The target is a DUF4442 domain-containing protein from Burkholderiaceae.

Target sequence: MAIVFLENGPPNRINSLLGSLKRLPYALQLPLFNFIFGRFSRFYRTVGVKAENLGPYRVTLALANHPRVRNHIRGIHAVAIALPAEYAAGLVVAQHLSATSVVVLKRLRLDLLRPVRGAVRATATLTFEQSRSLREQAKGEVEVFVRIEDETGAAPVSGSMLIAWIPRKSA

Starting minibinder sequence: NDPGETTETVVQVEETPDFIVTITTVTVTDGDGNPTITTTIEVEFKNPEKSEASWRDIKSKVLDKVPNQ

Here is the predicted structure of the unmutated complex.
Amino acid sequence: MAIVFLENGPPNRINSLLGSLKRLPYALQLPLFNFIFGRFSRFYRTVGVKAENLGPYRVTLALANHPRVRNHIRGIHAVAIALPAEYAAGLVVAQHLSATSVVVLKRLRLDLLRPVRGAVRATATLTFEQSRSLREQAKGEVEVFVRIEDETGAAPVSGSMLIAWIPRKSA
Amino acid sequence: NDPGETTETVVQVEETPDFIVTITTVTVTDGDGNPTITTTIEVEFKNPEKSEASWRDIKSKVLDKVPNQ
């Protein structure tokens, strides 16, 4: 449950936030991230996603097992899992891209292998080669693997996110 | 497949101007009648810069129409 800051990473909004938070007392870092990022993304705040680990090669986000979410969206259970997975993949990628890039999700895939028991934790991972591509190419695509664990510690769901980046253009 | 094992596959596709959702449900029933259900959800975004808004729309238009798994 920590912030790991990417030294010499590209200047962008997420790296500025993480760098600022890293200077605060440890106990405040993640709660303040969740508060600030939740103000930028209404879905993040409304669904109750919480960051547990924020690093340049691994991001772990948790979604608590709220009765409302389970009762209200039984058929949307997969959508509730997709949100922390998408945010984790986006956050791990964004740390490696300059502010001049637009990040987009082209495709999401979830393999629901077994029933999910309780709260979930989505962990997105990025390789050094993927980091190099993000930092060195003006545009490209990466397939980000996301492991989704439940309260049993098993991984009943696996995900992959096809994320693209392109140079920011006004037209 | 093993002897006495059956496999049923259901594919549901929903396409809108903004996305394509494919839900593939594979049910493998062993010789004792015990099912194993695997579901794959694949979402392809036609307007990828609007992915968060598209998820809201997908929830309301697609997943409310899909049979519970």

All structures here are computed, so every effect on binding is a prediction and not a measurement.

The first mutant changes K to M at binder position 59, with no predicted effect on binding. This helix residue only grazes target I76 as lysine, whereas methionine rests against target V79. Binder W55 loses its own contact with V79, so one nonpolar contact may simply replace another. The starting design remains the current lead.

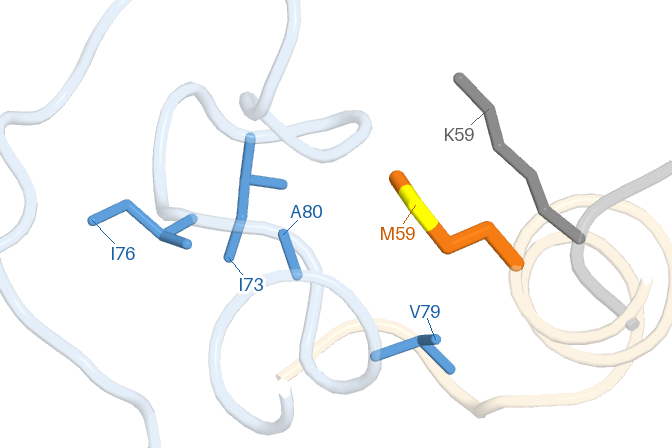
K to M at position 59 near target I73, I76, V79 and A80, with the old side chain in gray, the new one in orange and target residues in blue. Here and below, any dashes link polar atoms that lie close in one sampled model; the description keeps to bonds found in a majority of the models.

From what the model says, R to P at position 56 together with L to S at position 63 likely enhances binding. Both sit in the binder's helix. Proline keeps the contact arginine made with target F43, while position 63 moves from target I76 to H77. A small hydroxyl-bearing side chain plausibly suits the polar histidine ring, but this mutant cannot divide the credit. Both substitutions enter the current lead.

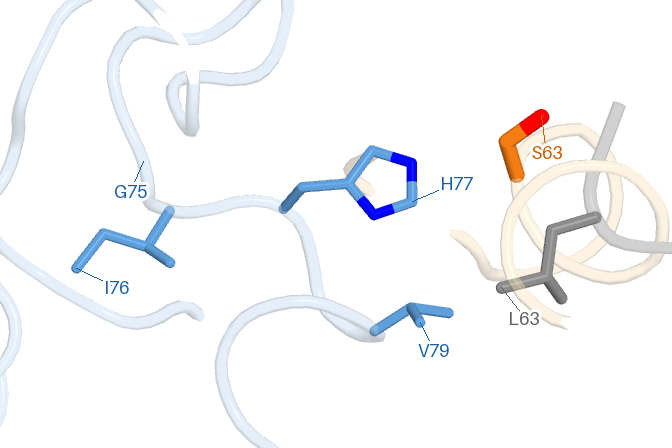
L to S at position 63, with target G75, I76, H77 and V79.

The binder is next changed by V to L at position 21 and N to Y at position 68, and the predicted result is enhanced binding. Position 21, in the second strand, has no lasting target contact in either form. In the terminal loop, Y68 still lies against target I73 and adds a backbone hydrogen bond to target N71. Binder V62 and Q69 also engage target H77, although binder E52 and W55 lose hydrogen bonds to target S41 and E86. A better-seated tail is a reasonable inference, but L21 could contribute through the fold. Both are carried forward.

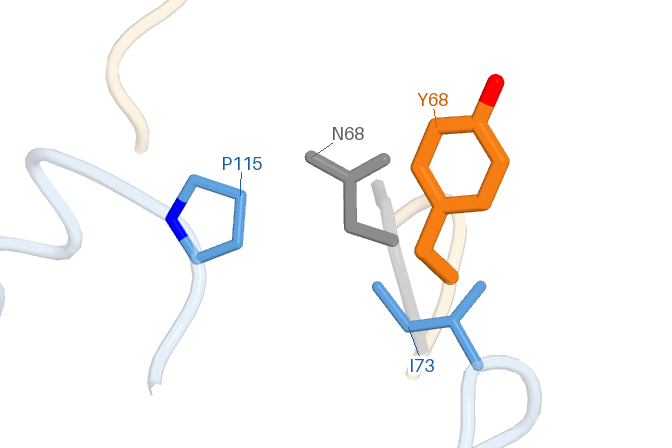
N to Y at position 68, with target I73 and P115.

The mutant with E to D at position 42 and Q to K at position 69 is predicted to bind less strongly. In the third strand, which pairs with the target's sheet, the shorter aspartate gives up a salt bridge to target R109 and lies against R107. At the tail's end, Q69 hydrogen bonds with target H72, H77 and A78, whereas lysine finds no stable partner. Binder K59, V62 and S63 also lose contacts with H77. A loosened grip on this target loop may explain the decline, and neither substitution is kept.

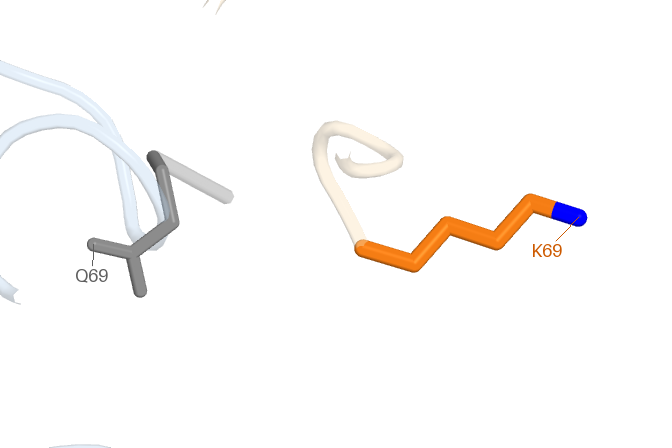
Q to K at position 69, with the old binder laid onto the new pose and no target residue close enough to draw.

With E to N at position 52 and Y to K at position 68, modelled binding deteriorates. Helix residue E52 lies against target F43, but asparagine only brushes target E86. Lysine at 68 trades the tyrosine's contacts with target N71 and I73 for one with H72. Binder V43 and F45 also come away from target L108. With packing lost in several places, neither substitution can be singled out, and the current lead stands.

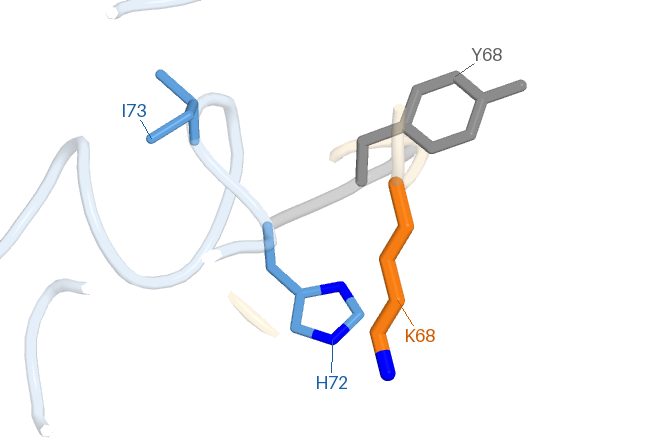
Y to K at position 68, with target H72 and I73.

The expectation is that V to L at position 43 leaves binding about unchanged. Either residue in this strand position forms a backbone hydrogen bond with target L108 and packs against it, so the site seems to tolerate a slightly larger aliphatic group. Elsewhere, binder E44 gains contact with target R107 and binder Y68 with H72, while binder W55 leaves target L83. The current lead keeps valine.

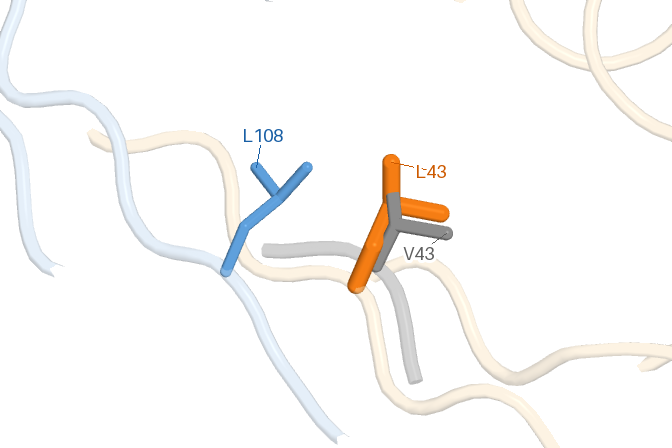
V to L at position 43, with target L108.

For E to D at position 44 plus V to I at position 62, the predicted effect is unfavorable. Strand position 44 only skims target K106 and R107 with either acid. In the helix, V62 touches both target H77 and V79, but isoleucine retains only V79. Binder contacts with target L108 and L83 are lost too. The extra bulk may unsettle the helix, though a role for aspartate, a poor strand former, cannot be excluded. Both are dropped.

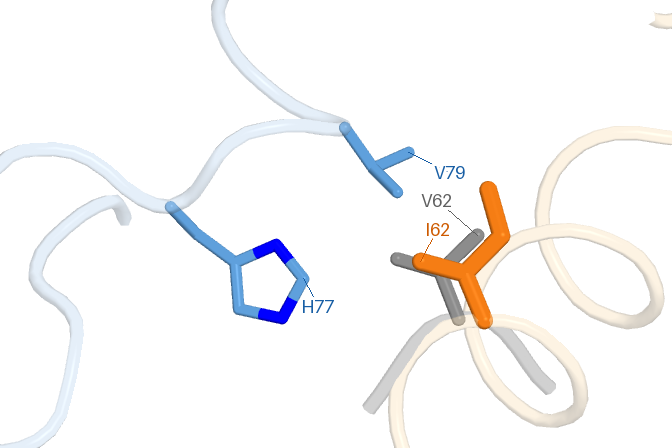
V to I at position 62, with target H77 and V79.

According to the model, I to Q at position 37 with E to R at position 49 likely has no effect on binding. Strand position 37 barely reaches target L113, and glutamine adds only a glancing contact with L112. Loop position 49 grazes target V104, and arginine also skims V102 and I166. Such peripheral positions probably have little to gain or lose, even from a charge reversal. The current lead is unchanged.

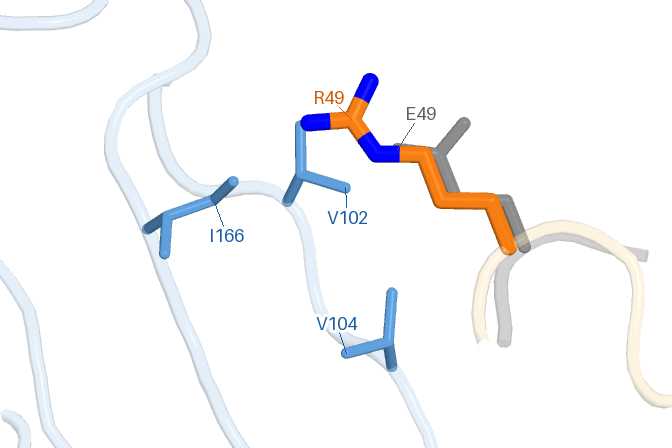
E to R at position 49, with target V102, V104 and I166.

Changing E to H at position 52 and K to R at position 59 has no net effect on predicted binding. Histidine keeps the contact with target F43, adds L83 and Y87, and hydrogen bonds to target E86. Arginine stays against target H77 and V79 and reaches the backbone of target R68 and R70. Binder Q69 loses its backbone hydrogen bond to H77. The new contacts bring no evident benefit, perhaps because polar groups must shed water to form them. Neither substitution is adopted.

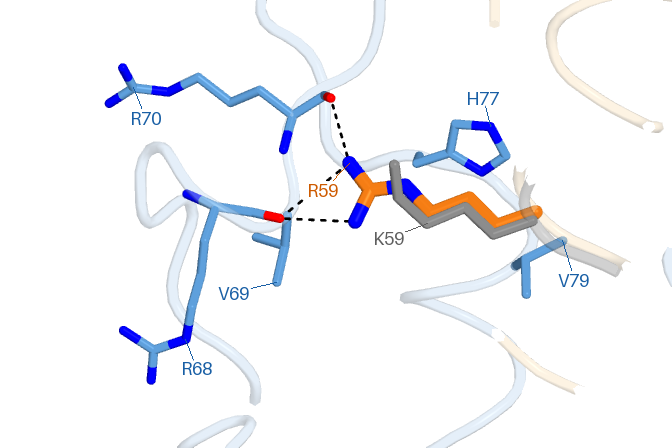
K to R at position 59, with target R68, V69, R70, H77 and V79.

The mutant with S to L at position 63 is expected to bind less strongly. In the current lead, serine hydrogen bonds to target H77; leucine can only lean on the ring. Binder K59, V62 and Q69 all lose their packing against H77 as well. This lone substitution supports serine's part in the earlier gain, and suggests that a small polar residue lets its neighbors gather around the histidine. Serine stays.

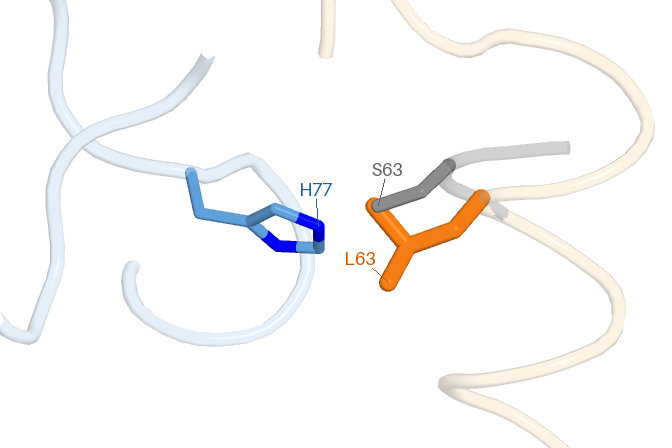
S to L at position 63, with target H77.

For I to E at position 58, predicted binding deteriorates sharply. The helix isoleucine only lightly touches target V79, and glutamate makes no lasting contact. Yet the whole binder shifts: its T39, F45 and W55 leave target L112, L108 and V79, respectively. So light a contact hardly explains the loss. Isoleucine may instead support the packing of helix against sheet, where a charge would be costly. It is retained.

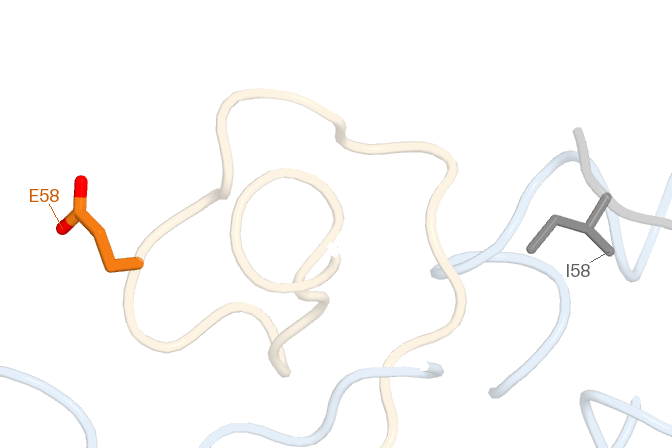
I to E at position 58, with the old binder laid onto the new pose and no target residue near enough to show.

The model suggests that F to W at position 45 with Q to R at position 69 weakens binding. Tryptophan preserves this strand position's backbone bond to target K106 and its packing on L105 and L108, and adds R107, but binder V43 loses its packing on L108. Arginine at 69 keeps hydrogen bonds with target H77 and A78 and reaches L112, while giving up H72. Crowding on the strand or a rearranged tail could be responsible. Neither substitution is kept.

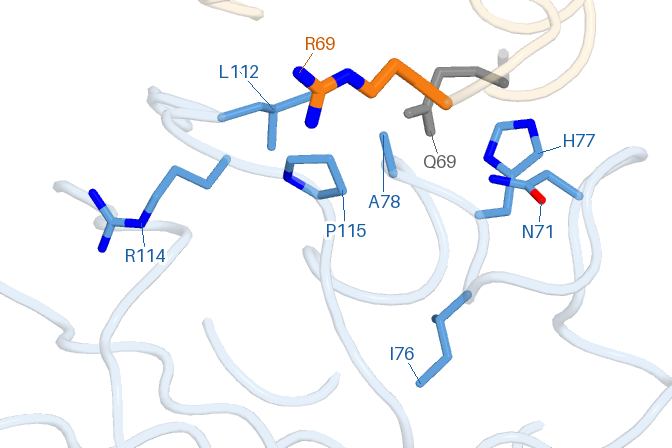
Q to R at position 69, with target N71, I76, H77, A78, L112, R114 and P115.

Pairing F to W at position 45 with S to I at position 63 is unfavorable in the prediction. Tryptophan spreads over target L105 through L108, and binder V43 again comes off L108. Isoleucine, like leucine, replaces the hydrogen bond to target H77 with simple packing, and binder V62 and Q69 lose contacts there. Tryptophan is never tested alone, so its share is uncertain. The current lead holds.

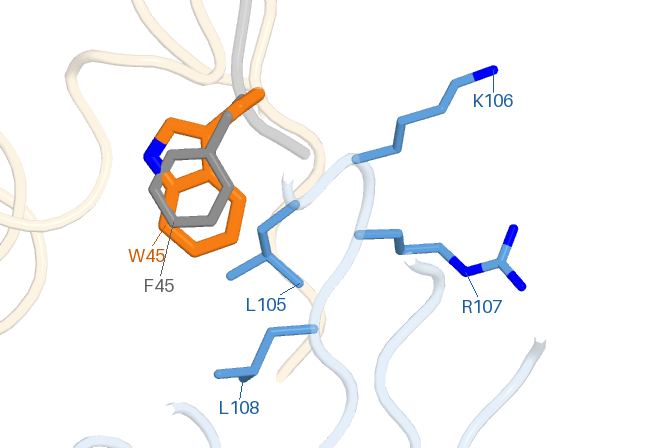
F to W at position 45, with target L105, K106, R107 and L108.

From the modelled complex, E to Q at position 42 likely has no effect on binding. The neutral amide gives up the salt bridge to target R109 and rests against R107. That charge pair therefore seems dispensable, which makes its loss an unlikely explanation for the earlier mutant carrying D42 and K69. Glutamate remains in the current lead.

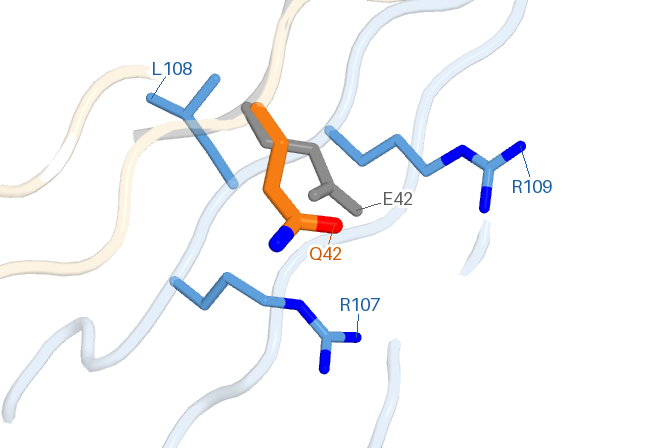
E to Q at position 42, with target R107, L108 and R109.

The binder is changed by W to F at position 55, and what follows is enhanced predicted binding. In the helix, tryptophan touches target F43, V79, A82, L83 and L108; phenylalanine keeps only A82, L83 and L108. However, binder P56 now meets target F43, and binder F45 and P48 settle against target K106, while binder Q69 loses its backbone bond to H77. The smaller ring may fit this nonpolar patch better and let its neighbors approach. F55 joins the current lead.

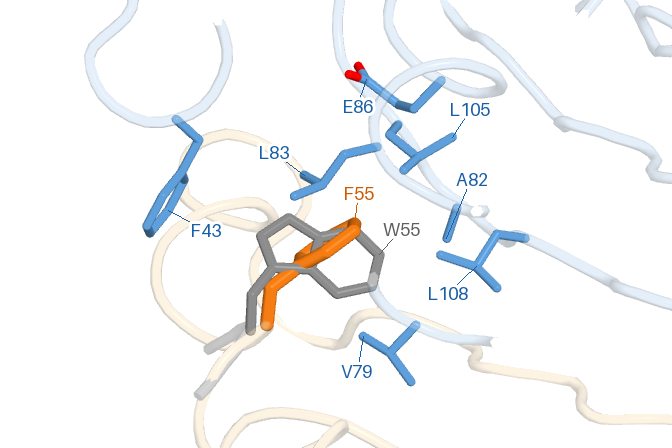
W to F at position 55, with target F43, V79, A82, L83, E86, L105 and L108.

The mutant with V to G at position 43 and P to M at position 48 is predicted to bind far less strongly. Binder V43 normally pairs with and packs against target L108, and loop residue P48 rests on target V104 and K106. The mutant has no reliable placement on the target, so its contacts cannot be read. Glycine removes a side chain and favors strands poorly, while losing proline frees the loop; either could undermine the paired strand. Both are rejected.

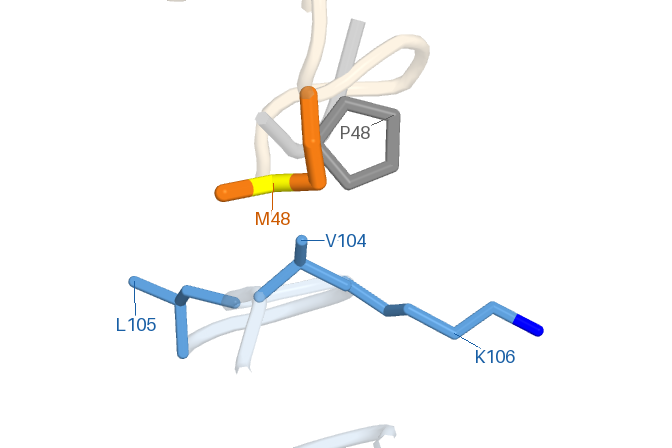
P to M at position 48, with the mutant laid onto the earlier design's pose beside target V104, L105 and K106.

With V to N at position 62 and S to Y at position 63, computed binding deteriorates greatly. Valine's packing on target H77 and V79 and serine's hydrogen bond to H77 disappear, and neither replacement finds a stable partner. The binder shifts, bringing its F55 against target G90 and L91. Lost nonpolar packing at 62, excess bulk at 63, or both may dislodge the helix. The current lead is retained.

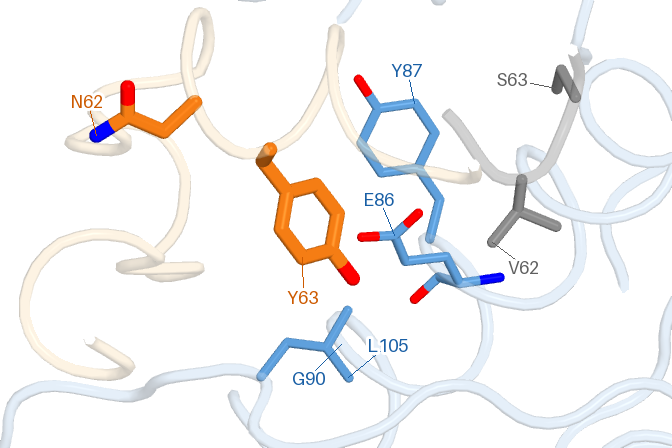
V to N at position 62 and S to Y at position 63, with the old binder laid onto the new pose near target E86, Y87, G90 and L105.

The expectation is that I to W at position 41 with P to L at position 67 greatly weakens binding. Strand residue I41 packs against target L112 and bonds to the backbone of L110. Tryptophan keeps these contacts and also presses on target A78, V79, A82, L108 and L110, while binder V43 and F45 leave L108. In the tail, leucine loses proline's slight contact with target H72. The large ring may wedge the interface apart, though a more flexible tail could also matter. Neither is carried forward.

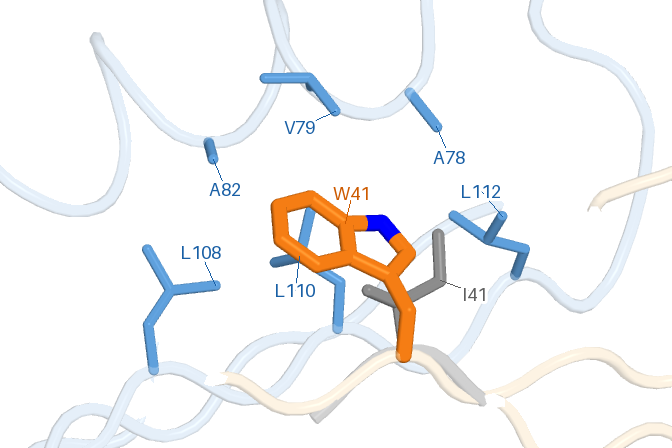
I to W at position 41, with target A78, V79, A82, L108, L110 and L112.

The best design overall carries L21, F55, P56, S63 and Y68. It is predicted to bind far better than the starting design, with a confidently modelled interface.

Final sequence: NDPGETTETVVQVEETPDFILTITTVTVTDGDGNPTITTTIEVEFKNPEKSEASFPDIKSKVSDKVPYQ

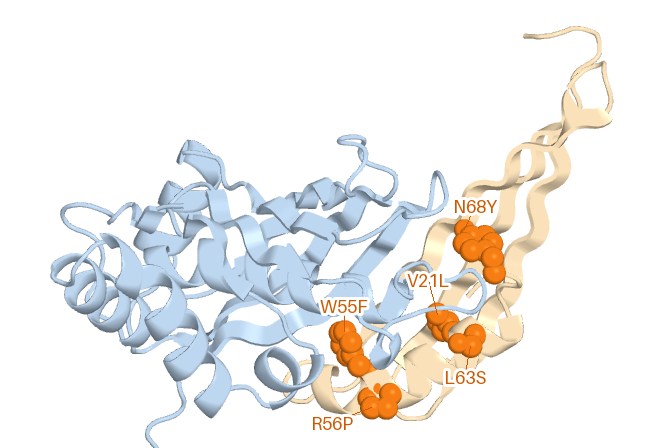
The final complex, with the target in pale blue, the binder in pale orange and side chains that differ from the start as orange spheres.

For this target, the predictions favor a binder strand whose positions 39, 41, 43 and 45 pair with the backbone of target L112, L110, L108 and K106. Its nonpolar side chains work at moderate size: isoleucine at 41, valine or leucine at 43 and phenylalanine at 45, followed by proline at 48. The salt bridge from position 42 appears optional.

On the binder's helix, the predictions favor phenylalanine at 55 against target A82, L83 and L108, isoleucine at 58 and valine at 62 beside target V79, and small, polar serine at 63 for target H77. The tail does best with Y68 against target I73 and Q69 along H72, H77 and A78. Binder positions 37, 49 and 59 look more forgiving.

The modelled results argue against glutamate at 58, bulky residues at 63 and tryptophan at 55. From paired substitutions only, they also caution against tryptophan at 41 or 45, glycine at 43 and basic residues at 68 or 69. A side chain that fits and preserves its neighbors' contacts tends to be favored over one that merely touches more of the target.